Redesigning a minibinder for a Solirubrobacterales ATPase domain protein

The starting design is a 92-residue minibinder that lays two helices against a histidine kinase/HSP90-like ATPase domain-containing protein from Solirubrobacterales.

Target sequence: MPTGTSISERVVELPATAAAAGIARRELAATPGIAGELGYKALLMTSELIAVFVADIEPRPERVLRLAIHVARERVRVEVAGDAPEVSPDALLHSRETPSLGGMGLQIVDRMADNWGVHSDDGAEIIWFELTR

Starting design: EEEEEEEEEEEKLKRLTKLFLKRVKYSIEETIEIGKDLIEYADNNNDNSPDSRKALKKEFAEYIKIRLPIILKKLREIFKLIIKVRRRRRRR

Structure prediction before any mutation:
Amino acid sequence: MPTGTSISERVVELPATAAAAGIARRELAATPGIAGELGYKALLMTSELIAVFVADIEPRPERVLRLAIHVARERVRVEVAGDAPEVSPDALLHSRETPSLGGMGLQIVDRMADNWGVHSDDGAEIIWFELTR
Amino acid sequence: EEEEEEEEEEEKLKRLTKLFLKRVKYSIEETIEIGKDLIEYADNNNDNSPDSRKALKKEFAEYIKIRLPIILKKLREIFKLIIKVRRRRRRR
Repeated sequence: MPTGTSISERVVELPATAAAAGIARRELAATPGIAGELGYKALLMTSELIAVFVADIEPRPERVLRLAIHVARERVRVEVAGDAPEVSPDALLHSRETPSLGGMGLQIVDRMADNWGVHSDDGAEIIWFELTR
Repeated sequence: EEEEEEEEEEEKLKRLTKLFLKRVKYSIEETIEIGKDLIEYADNNNDNSPDSRKALKKEFAEYIKIRLPIILKKLREIFKLIIKVRRRRRRR
């Protein structure tokens, strides 16, 4: 079922490097239809999704991440896709013994997002969150 | 042969230490950059009402409360790894 009127959609390729999170935040800040508390949450969580892919692996500047931002009247969805992270997102979220810095980001997303998830598509890992208003 | 094995273990510890420092540096630098970008976002959206400033402070504070303990836990786990490697070398 459609969830409402779409306001904007943005898809951007990012380098799989430390610079990616800043670029993603700038892309998100430029996206129409996001404001206030929802904007603050989206900036924080997008930064943490990127960290899952870059904080715990060696930089691979020849590789790219794909950022997709979908804004609708009642919902914002952000997806980050890239090569599978070294440790699965489920293991990162539930590990108490040796949390990676990327696993820290998923704990933040789990606490602050209205919904989030992970799926794989042809070798790529896609991690997403949603915020409702 | 034993010399090569000892050098290989030492190089692994150096790599782990360097990786750890790089990860901590990344985390600290990103926290600062995120804070700057949140302030800029609020300014660019003329979002300076008391309620908006309260929401900004609330969200960033919650973020920091989650992040800081995890960094400290990671530091402790790296020390455990270093101690474990040193015990293996003492068995010789």

Binder helix 1 forms salt bridges with target Arg25, Asp56 and Glu58, and covers target Tyr40, Leu43 and Leu44. Helix 2 runs back across target Tyr40 toward Glu48, Ile108 and Met104. All structures are predicted, and each effect comes from comparing computed interface scores, not from measurement. Each design is made from the best so far, called the parent sequence.

The first design changes Leu38 to Ile, Leu56 to Phe and Ile66 to Thr. On the target, Leu38 touches Tyr40, Leu43 and Leu44, Leu56 touches Tyr40, and Ile66 meets Ile108 and Arg111. The combination is expected to hurt. Phe56 keeps its contact, but Ile38 retains only target Leu44 and Thr66 only target Ile108, so thinner hydrophobic coverage is a likely cause.

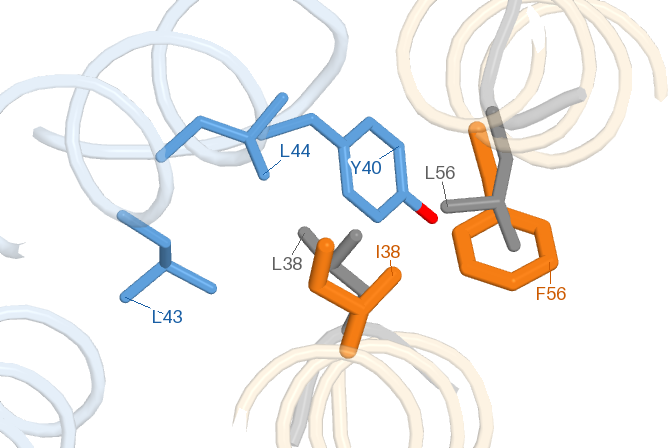
Leu38 to Ile and Leu56 to Phe near target Tyr40, Leu43 and Leu44, with old side chains gray, new ones orange and target residues blue. Dashes in these pictures mark polar contacts in a single prediction; the text counts only contacts that most of the models share.

Lys12 to Leu alters a helix 1 residue with no stable target contact. The score is about level. Leucine finds no partner either, and a new hydrogen bond from binder Lys74 to the backbone of target Pro99 brings no evident benefit.

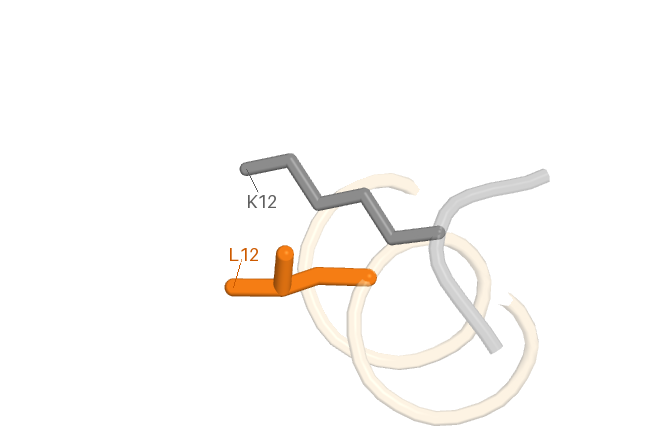
Lys12 to Leu, with no target residue close enough to draw.

Glu9 to Lys reverses a charge on helix 1, again at a residue that does not engage the target. The replacement is neutral, probably because lysine also stays clear of the interface.

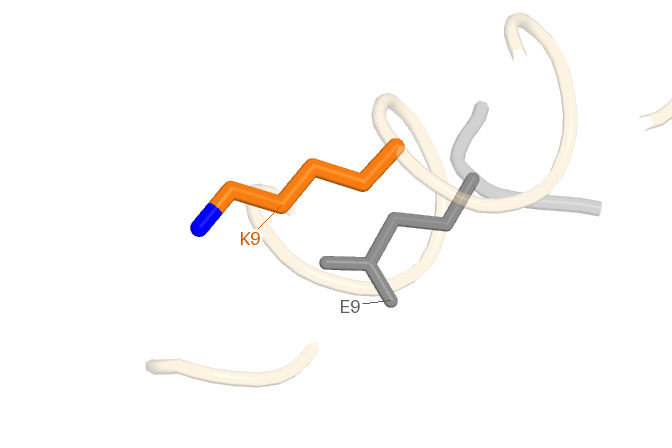
Glu9 to Lys, with the old binder overlaid on the new pose and no target residue in range.

On helix 2, Lys58 to Asn replaces the salt-bridge partner of target Glu37. No real effect is expected. Asparagine makes no lasting contact, which suggests that this bridge contributes little.

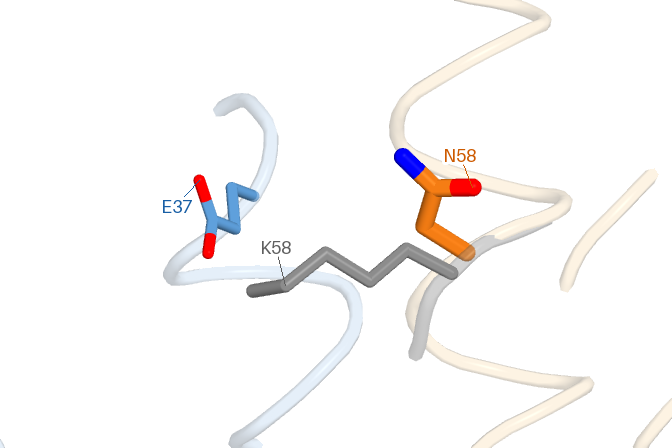
Lys58 to Asn beside target Glu37.

Lys22 to His changes the helix 1 residue paired with target Glu58. The design scores much like the parent sequence. Histidine hydrogen-bonds to the backbone of target Asp56 and rests against target Ile57, perhaps an even trade for the salt bridge.

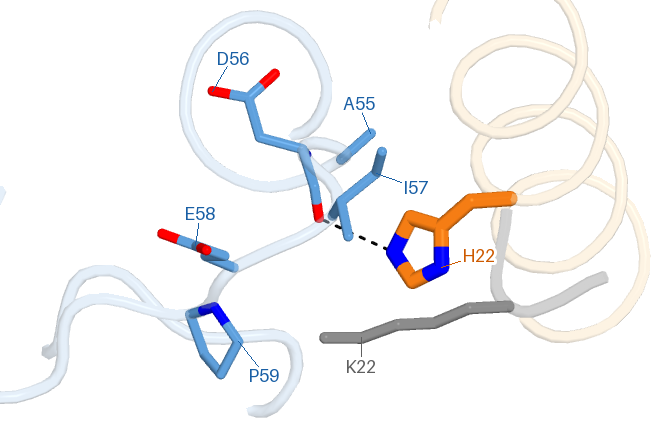
Lys22 to His near target Asp56, Ile57 and Glu58.

Ile71 to Phe enlarges a helix 2 residue that only grazes target Leu101 and Met104. This design is superior by the score and becomes the parent sequence. The ring settles against target Met104, while binder Leu16 and Ile78 reach target Pro99 and binder Tyr63 reaches target Met112. Phenylalanine probably fills a nonpolar gap that isoleucine leaves open.

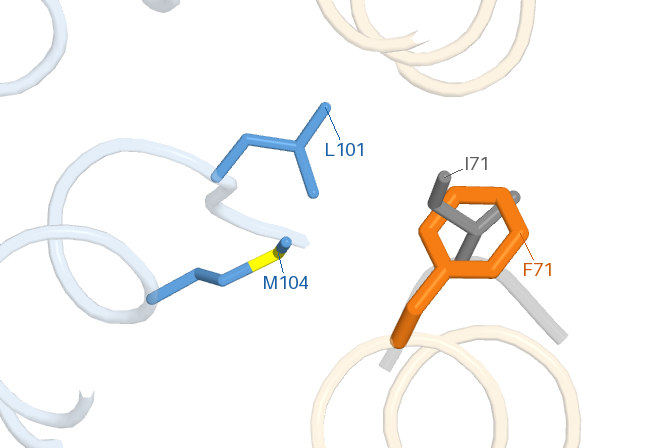
Ile71 to Phe beside target Leu101 and Met104.

The next design combines Glu59 to Tyr, Tyr63 to Ile and Ile66 to Trp. Glu59 lies against target Glu37, Tyr40 and Lys41; Tyr63 hydrogen-bonds to target Glu48 amid Leu44, Ile108 and Met112; Ile66 covers target Ile108, Arg111 and Met112. The set is expected to hurt badly. Tyr59 and Trp66 both find partners, but Ile63 keeps only target Leu44. Losing the ring and hydrogen bond at 63 is a plausible cause, though it is not isolated.

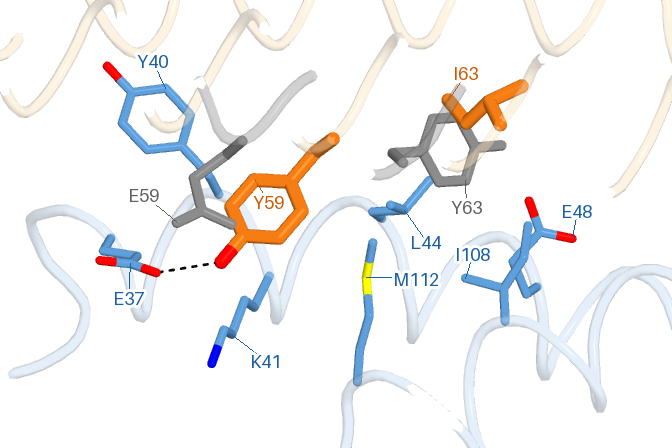
Glu59 to Tyr and Tyr63 to Ile near target Glu37, Leu44, Glu48 and Met112.

Leu56 to Pro comes with Ile70 to Arg, at helix 2 sites that touch target Tyr40 and target Met104 and Gln107, respectively. By the score, the result is far inferior. Arg70 hydrogen-bonds to target Gln107 but brings positive charge close to target Arg111. Pro56 still meets Tyr40, yet lacks the backbone NH a helix uses. Repulsion and helix distortion may both contribute.

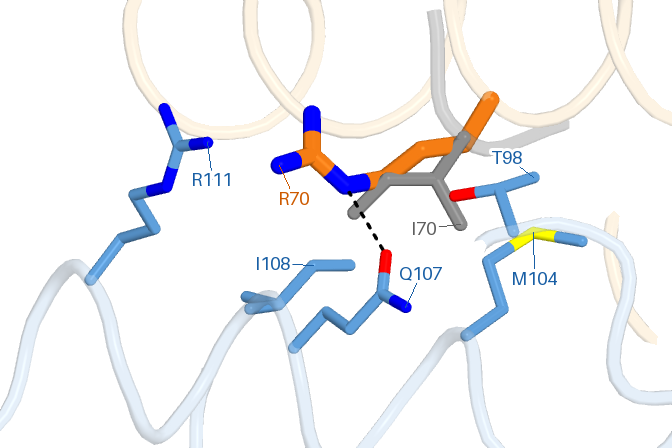
Ile70 to Arg among target Met104, Gln107 and Arg111.

Glu30 to Pro is paired with Leu56 to Phe. Glu30 forms a salt bridge with target Arg25, and Leu56 leans on target Tyr40. The pair is expected to hurt greatly. Phe56 holds its contact, whereas Pro30 loses the bridge and binder Tyr26 leaves target Ala18 and Val54, consistent with proline disturbing helix 1.

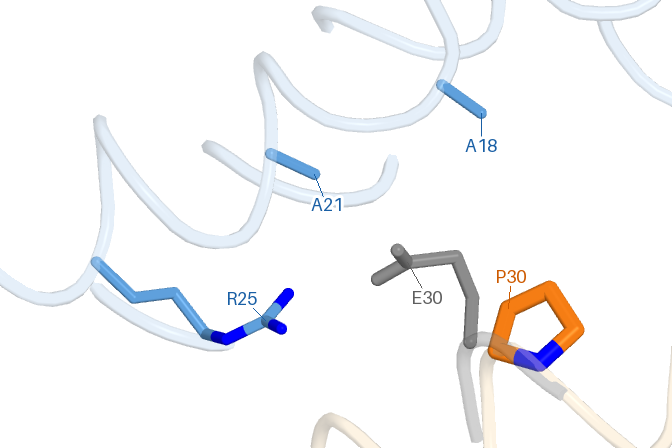
Glu30 to Pro near target Ala18, Ala21 and Arg25.

Binder Ile34 to Trp, Asp37 to Tyr and Lys58 to Asn come together. Ile34 touches target Arg25 and Ser47, Asp37 pairs with target Arg25, and Lys58 with target Glu37. This design is much inferior by the score. The binder shifts, with both new rings against target Tyr40 instead of Arg25 and Asn58 unengaged. Since Asn58 alone was neutral earlier, the added bulk and lost Arg25 bridge are the likelier causes.

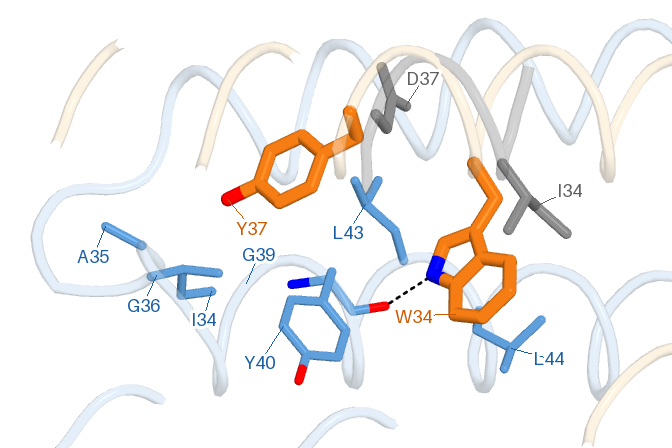
Binder Asp37 to Tyr and Ile34 to Trp near target Tyr40 and Leu43, with the old binder overlaid on the new pose.

Lys12 to Leu returns alongside Phe20 to Leu. Lys12 has no regular partner, and Phe20 just brushes target Leu101. The score hardly moves. Neither leucine engages the target and binder Leu16 leaves target Pro99, so these contacts seem to carry little weight in this parent sequence.

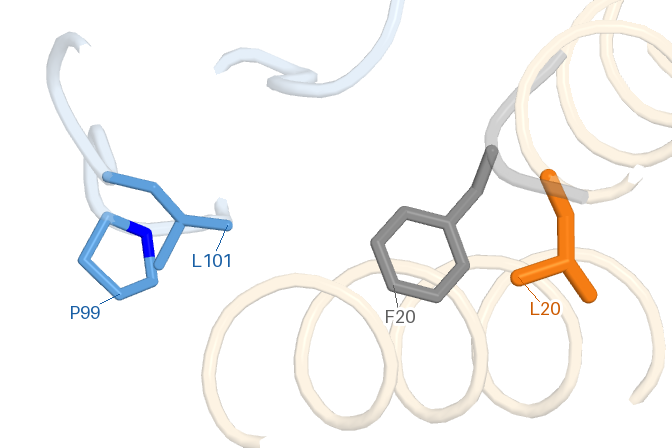
Phe20 to Leu near target Pro99 and Leu101.

Three acidic residues change next: Glu30 to Gln, Asp37 to Gln and Glu59 to Lys. The first two pair with target Arg25, and the third sits by target Glu37, Tyr40 and Lys41. Together the replacements are expected to hurt severely. Lys59 gains a salt bridge to target Glu37 and Gln37 hydrogen-bonds to Arg25, but both bridges to that arginine vanish, and binder Leu38 loses target Leu43 and Leu44. Neutral amides may be poor substitutes for the acids, though Lys59 could share the blame.

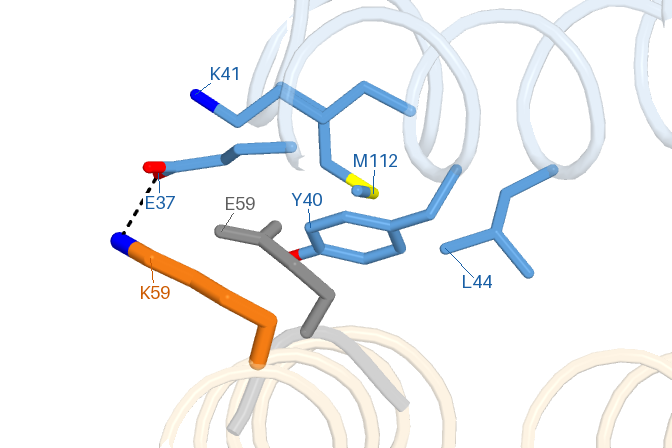
Glu59 to Lys near target Glu37, Tyr40 and Lys41.

Tyr41 to Phe removes a hydroxyl from helix 1. The tyrosine touches target Ala29, Gly39, Tyr40 and Leu43 and hydrogen-bonds to the backbone of target Ile34. The outcome is essentially a tie. Phenylalanine keeps the packing and extends it to target Ile34 and Ala35, suggesting that the ring matters more than the hydroxyl.

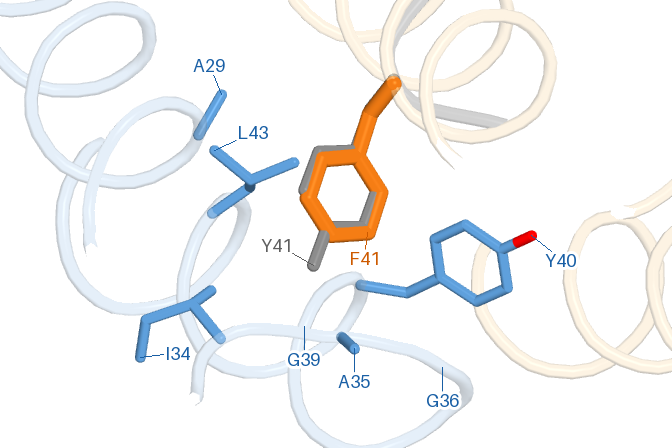
Tyr41 to Phe among target Ala29, Ile34, Ala35, Tyr40 and Leu43.

Asp47 to Lys reverses a charge in the binder loop, where the aspartate no longer holds its starting hydrogen bond to target Tyr40. It is expected neither to help nor to hurt. Lysine also makes no persistent contact, which probably explains the result.

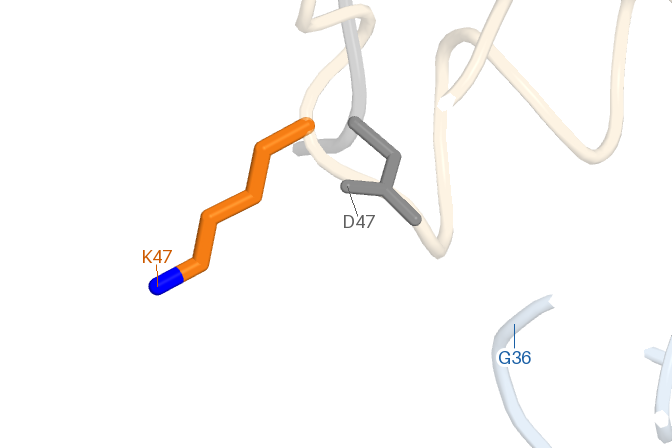
Asp47 to Lys near target Gly36.

Asp47 to Leu is combined with Ser52 to Asn and Tyr63 to Trp. Asp47 is unengaged, Ser52 hydrogen-bonds to target Tyr40, and Tyr63 to target Glu48 within a nonpolar patch. The set is expected to help, and all three replacements enter the parent sequence. Leu47 reaches target Gly36, while Asn52 only skims Tyr40. Trp63 keeps the Glu48 bond and touches target Leu44 and Met112, though not Ile108. The broader ring or the new loop contact may account for the gain.

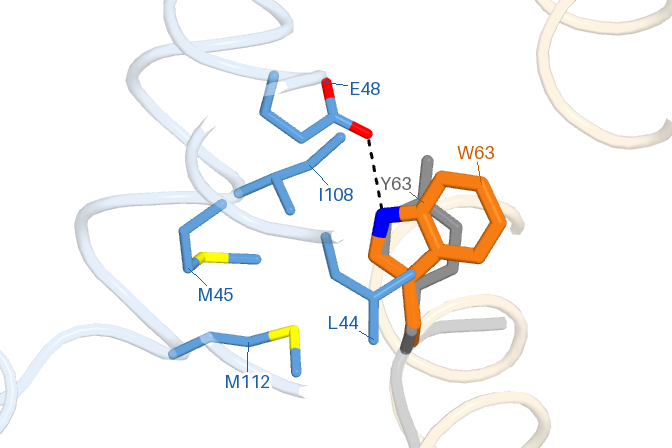
Tyr63 to Trp among target Leu44, Glu48, Ile108 and Met112.

Leu38 to Val accompanies the reversion Trp63 to Tyr. Leu38 now touches target Tyr40 and Leu43, and Trp63 target Leu44, Glu48 and Met112. The score marks this design as far inferior. Both new residues keep those partners and Tyr63 regains target Ile108, so the contacts do not explain the drop. The smaller side chains may fill the space less well.

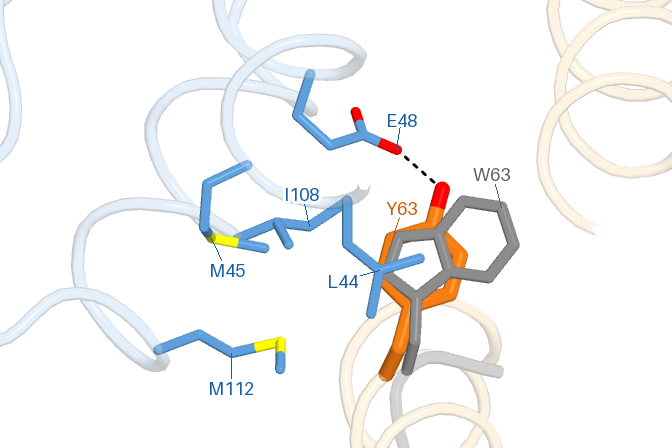
Trp63 to Tyr among target Leu44, Glu48, Ile108 and Met112.

Tyr41 to Phe reappears with Phe71 to Met and Lys74 to Glu. Tyr41 now hydrogen-bonds to the backbone of target Gly36, Phe71 touches target Met104, and Lys74 lies along target Pro99 and Leu101. These replacements are expected to hurt substantially. Phe41 trades the bond for wider packing, Met71 still meets Met104, and Glu74 scarcely reaches Pro99. Phe41 was neutral in an earlier parent sequence, so suspicion falls mainly on 71 and 74.

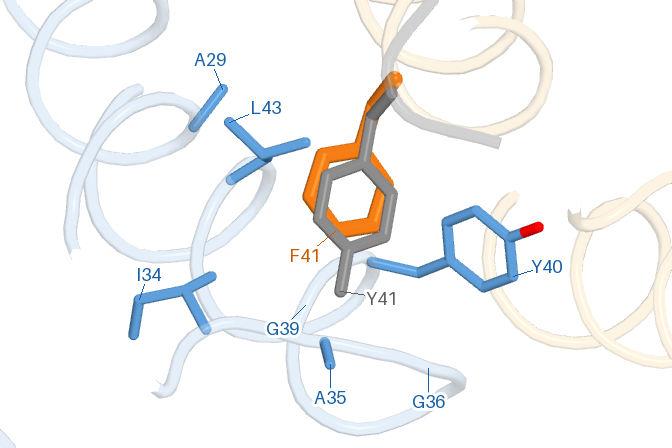
Tyr41 to Phe near target Ile34, Gly36, Tyr40 and Leu43.

Glu30 to Asp shortens a partner of target Arg25, while Glu59 to Leu replaces a residue against target Tyr40 and Lys41. The design is inferior by the score. Asp30 keeps the salt bridge and Leu59 adds target Leu44 and Met112, so the contacts offer no clear reason. The shorter acid might pair with poorer geometry.

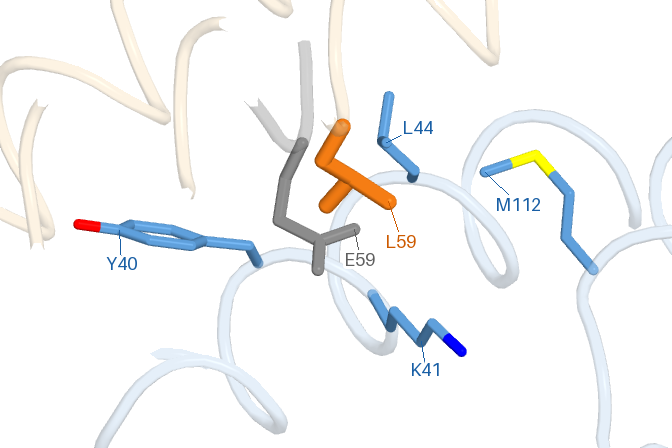
Glu59 to Leu near target Tyr40, Lys41, Leu44 and Met112.

Glu59 to Tyr is joined by Arg67 to Lys. Glu59 touches target Tyr40 and Lys41, and Arg67 pairs with target Glu48 while resting on Ile108. The two are expected to help and are carried forward. Tyr59 adds target Glu37, and Lys67 preserves both of arginine's contacts. Farther off, binder Arg15 gains a salt bridge to target Glu58 and binder Leu16 reaches target Leu92. Swapping an acid for a ring near Glu37 may improve the fit, but neither replacement is tested alone.

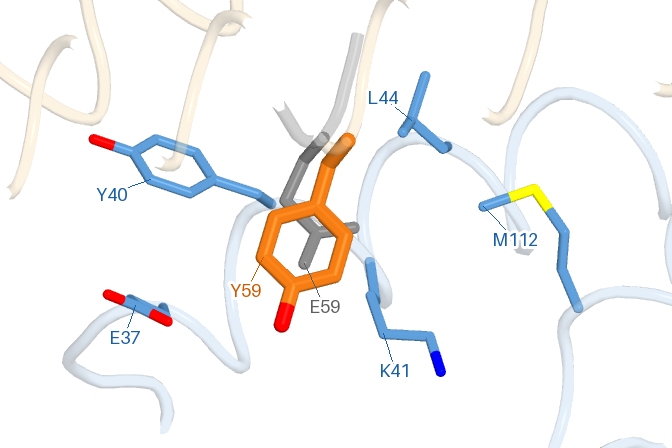
Glu59 to Tyr near target Glu37, Tyr40 and Lys41.

This last design is the best overall, far superior to the start by the score, and its interface is predicted with confidence. It carries Asp47 to Leu, Ser52 to Asn, Glu59 to Tyr, Tyr63 to Trp, Arg67 to Lys and Ile71 to Phe.

Final design: EEEEEEEEEEEKLKRLTKLFLKRVKYSIEETIEIGKDLIEYADNNNLNSPDNRKALKKYFAEWIKIKLPIFLKKLREIFKLIIKVRRRRRRR

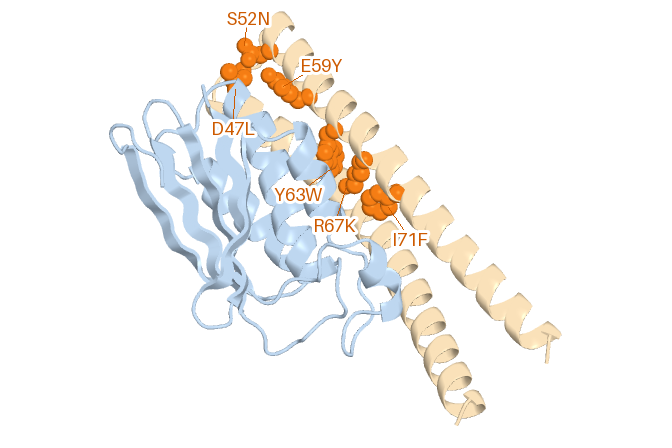
The final complex, with the target pale blue, the binder pale orange and side chains that differ from the start as orange spheres.

On binder helix 1, the predictions favor Glu30 and Asp37 as acidic partners for target Arg25, with binder Ile34 between them. Leucine at 38 and an aromatic ring at 41 cover target Tyr40 and Leu43. On helix 2, they favor a large hydrogen-bonding aromatic at 63 and a positive charge at 67, both facing target Glu48, with hydrophobic residues at 66 and 70 over target Ile108. Phenylalanine at 71, against target Met104, is the only gain isolated by a single replacement; binder Leu47, Trp63 and Tyr59 have support only in combinations.

Binder positions 9, 12, 22 and 58 tolerate the single replacements tried. Judging from combined replacements, the predictions disfavor proline within either helix, loss of the acids facing target Arg25, bulky rings at 34 and 37, beta-branched residues at 38 or 63, an acid at 74, and positive charge at 70 beside target Arg111.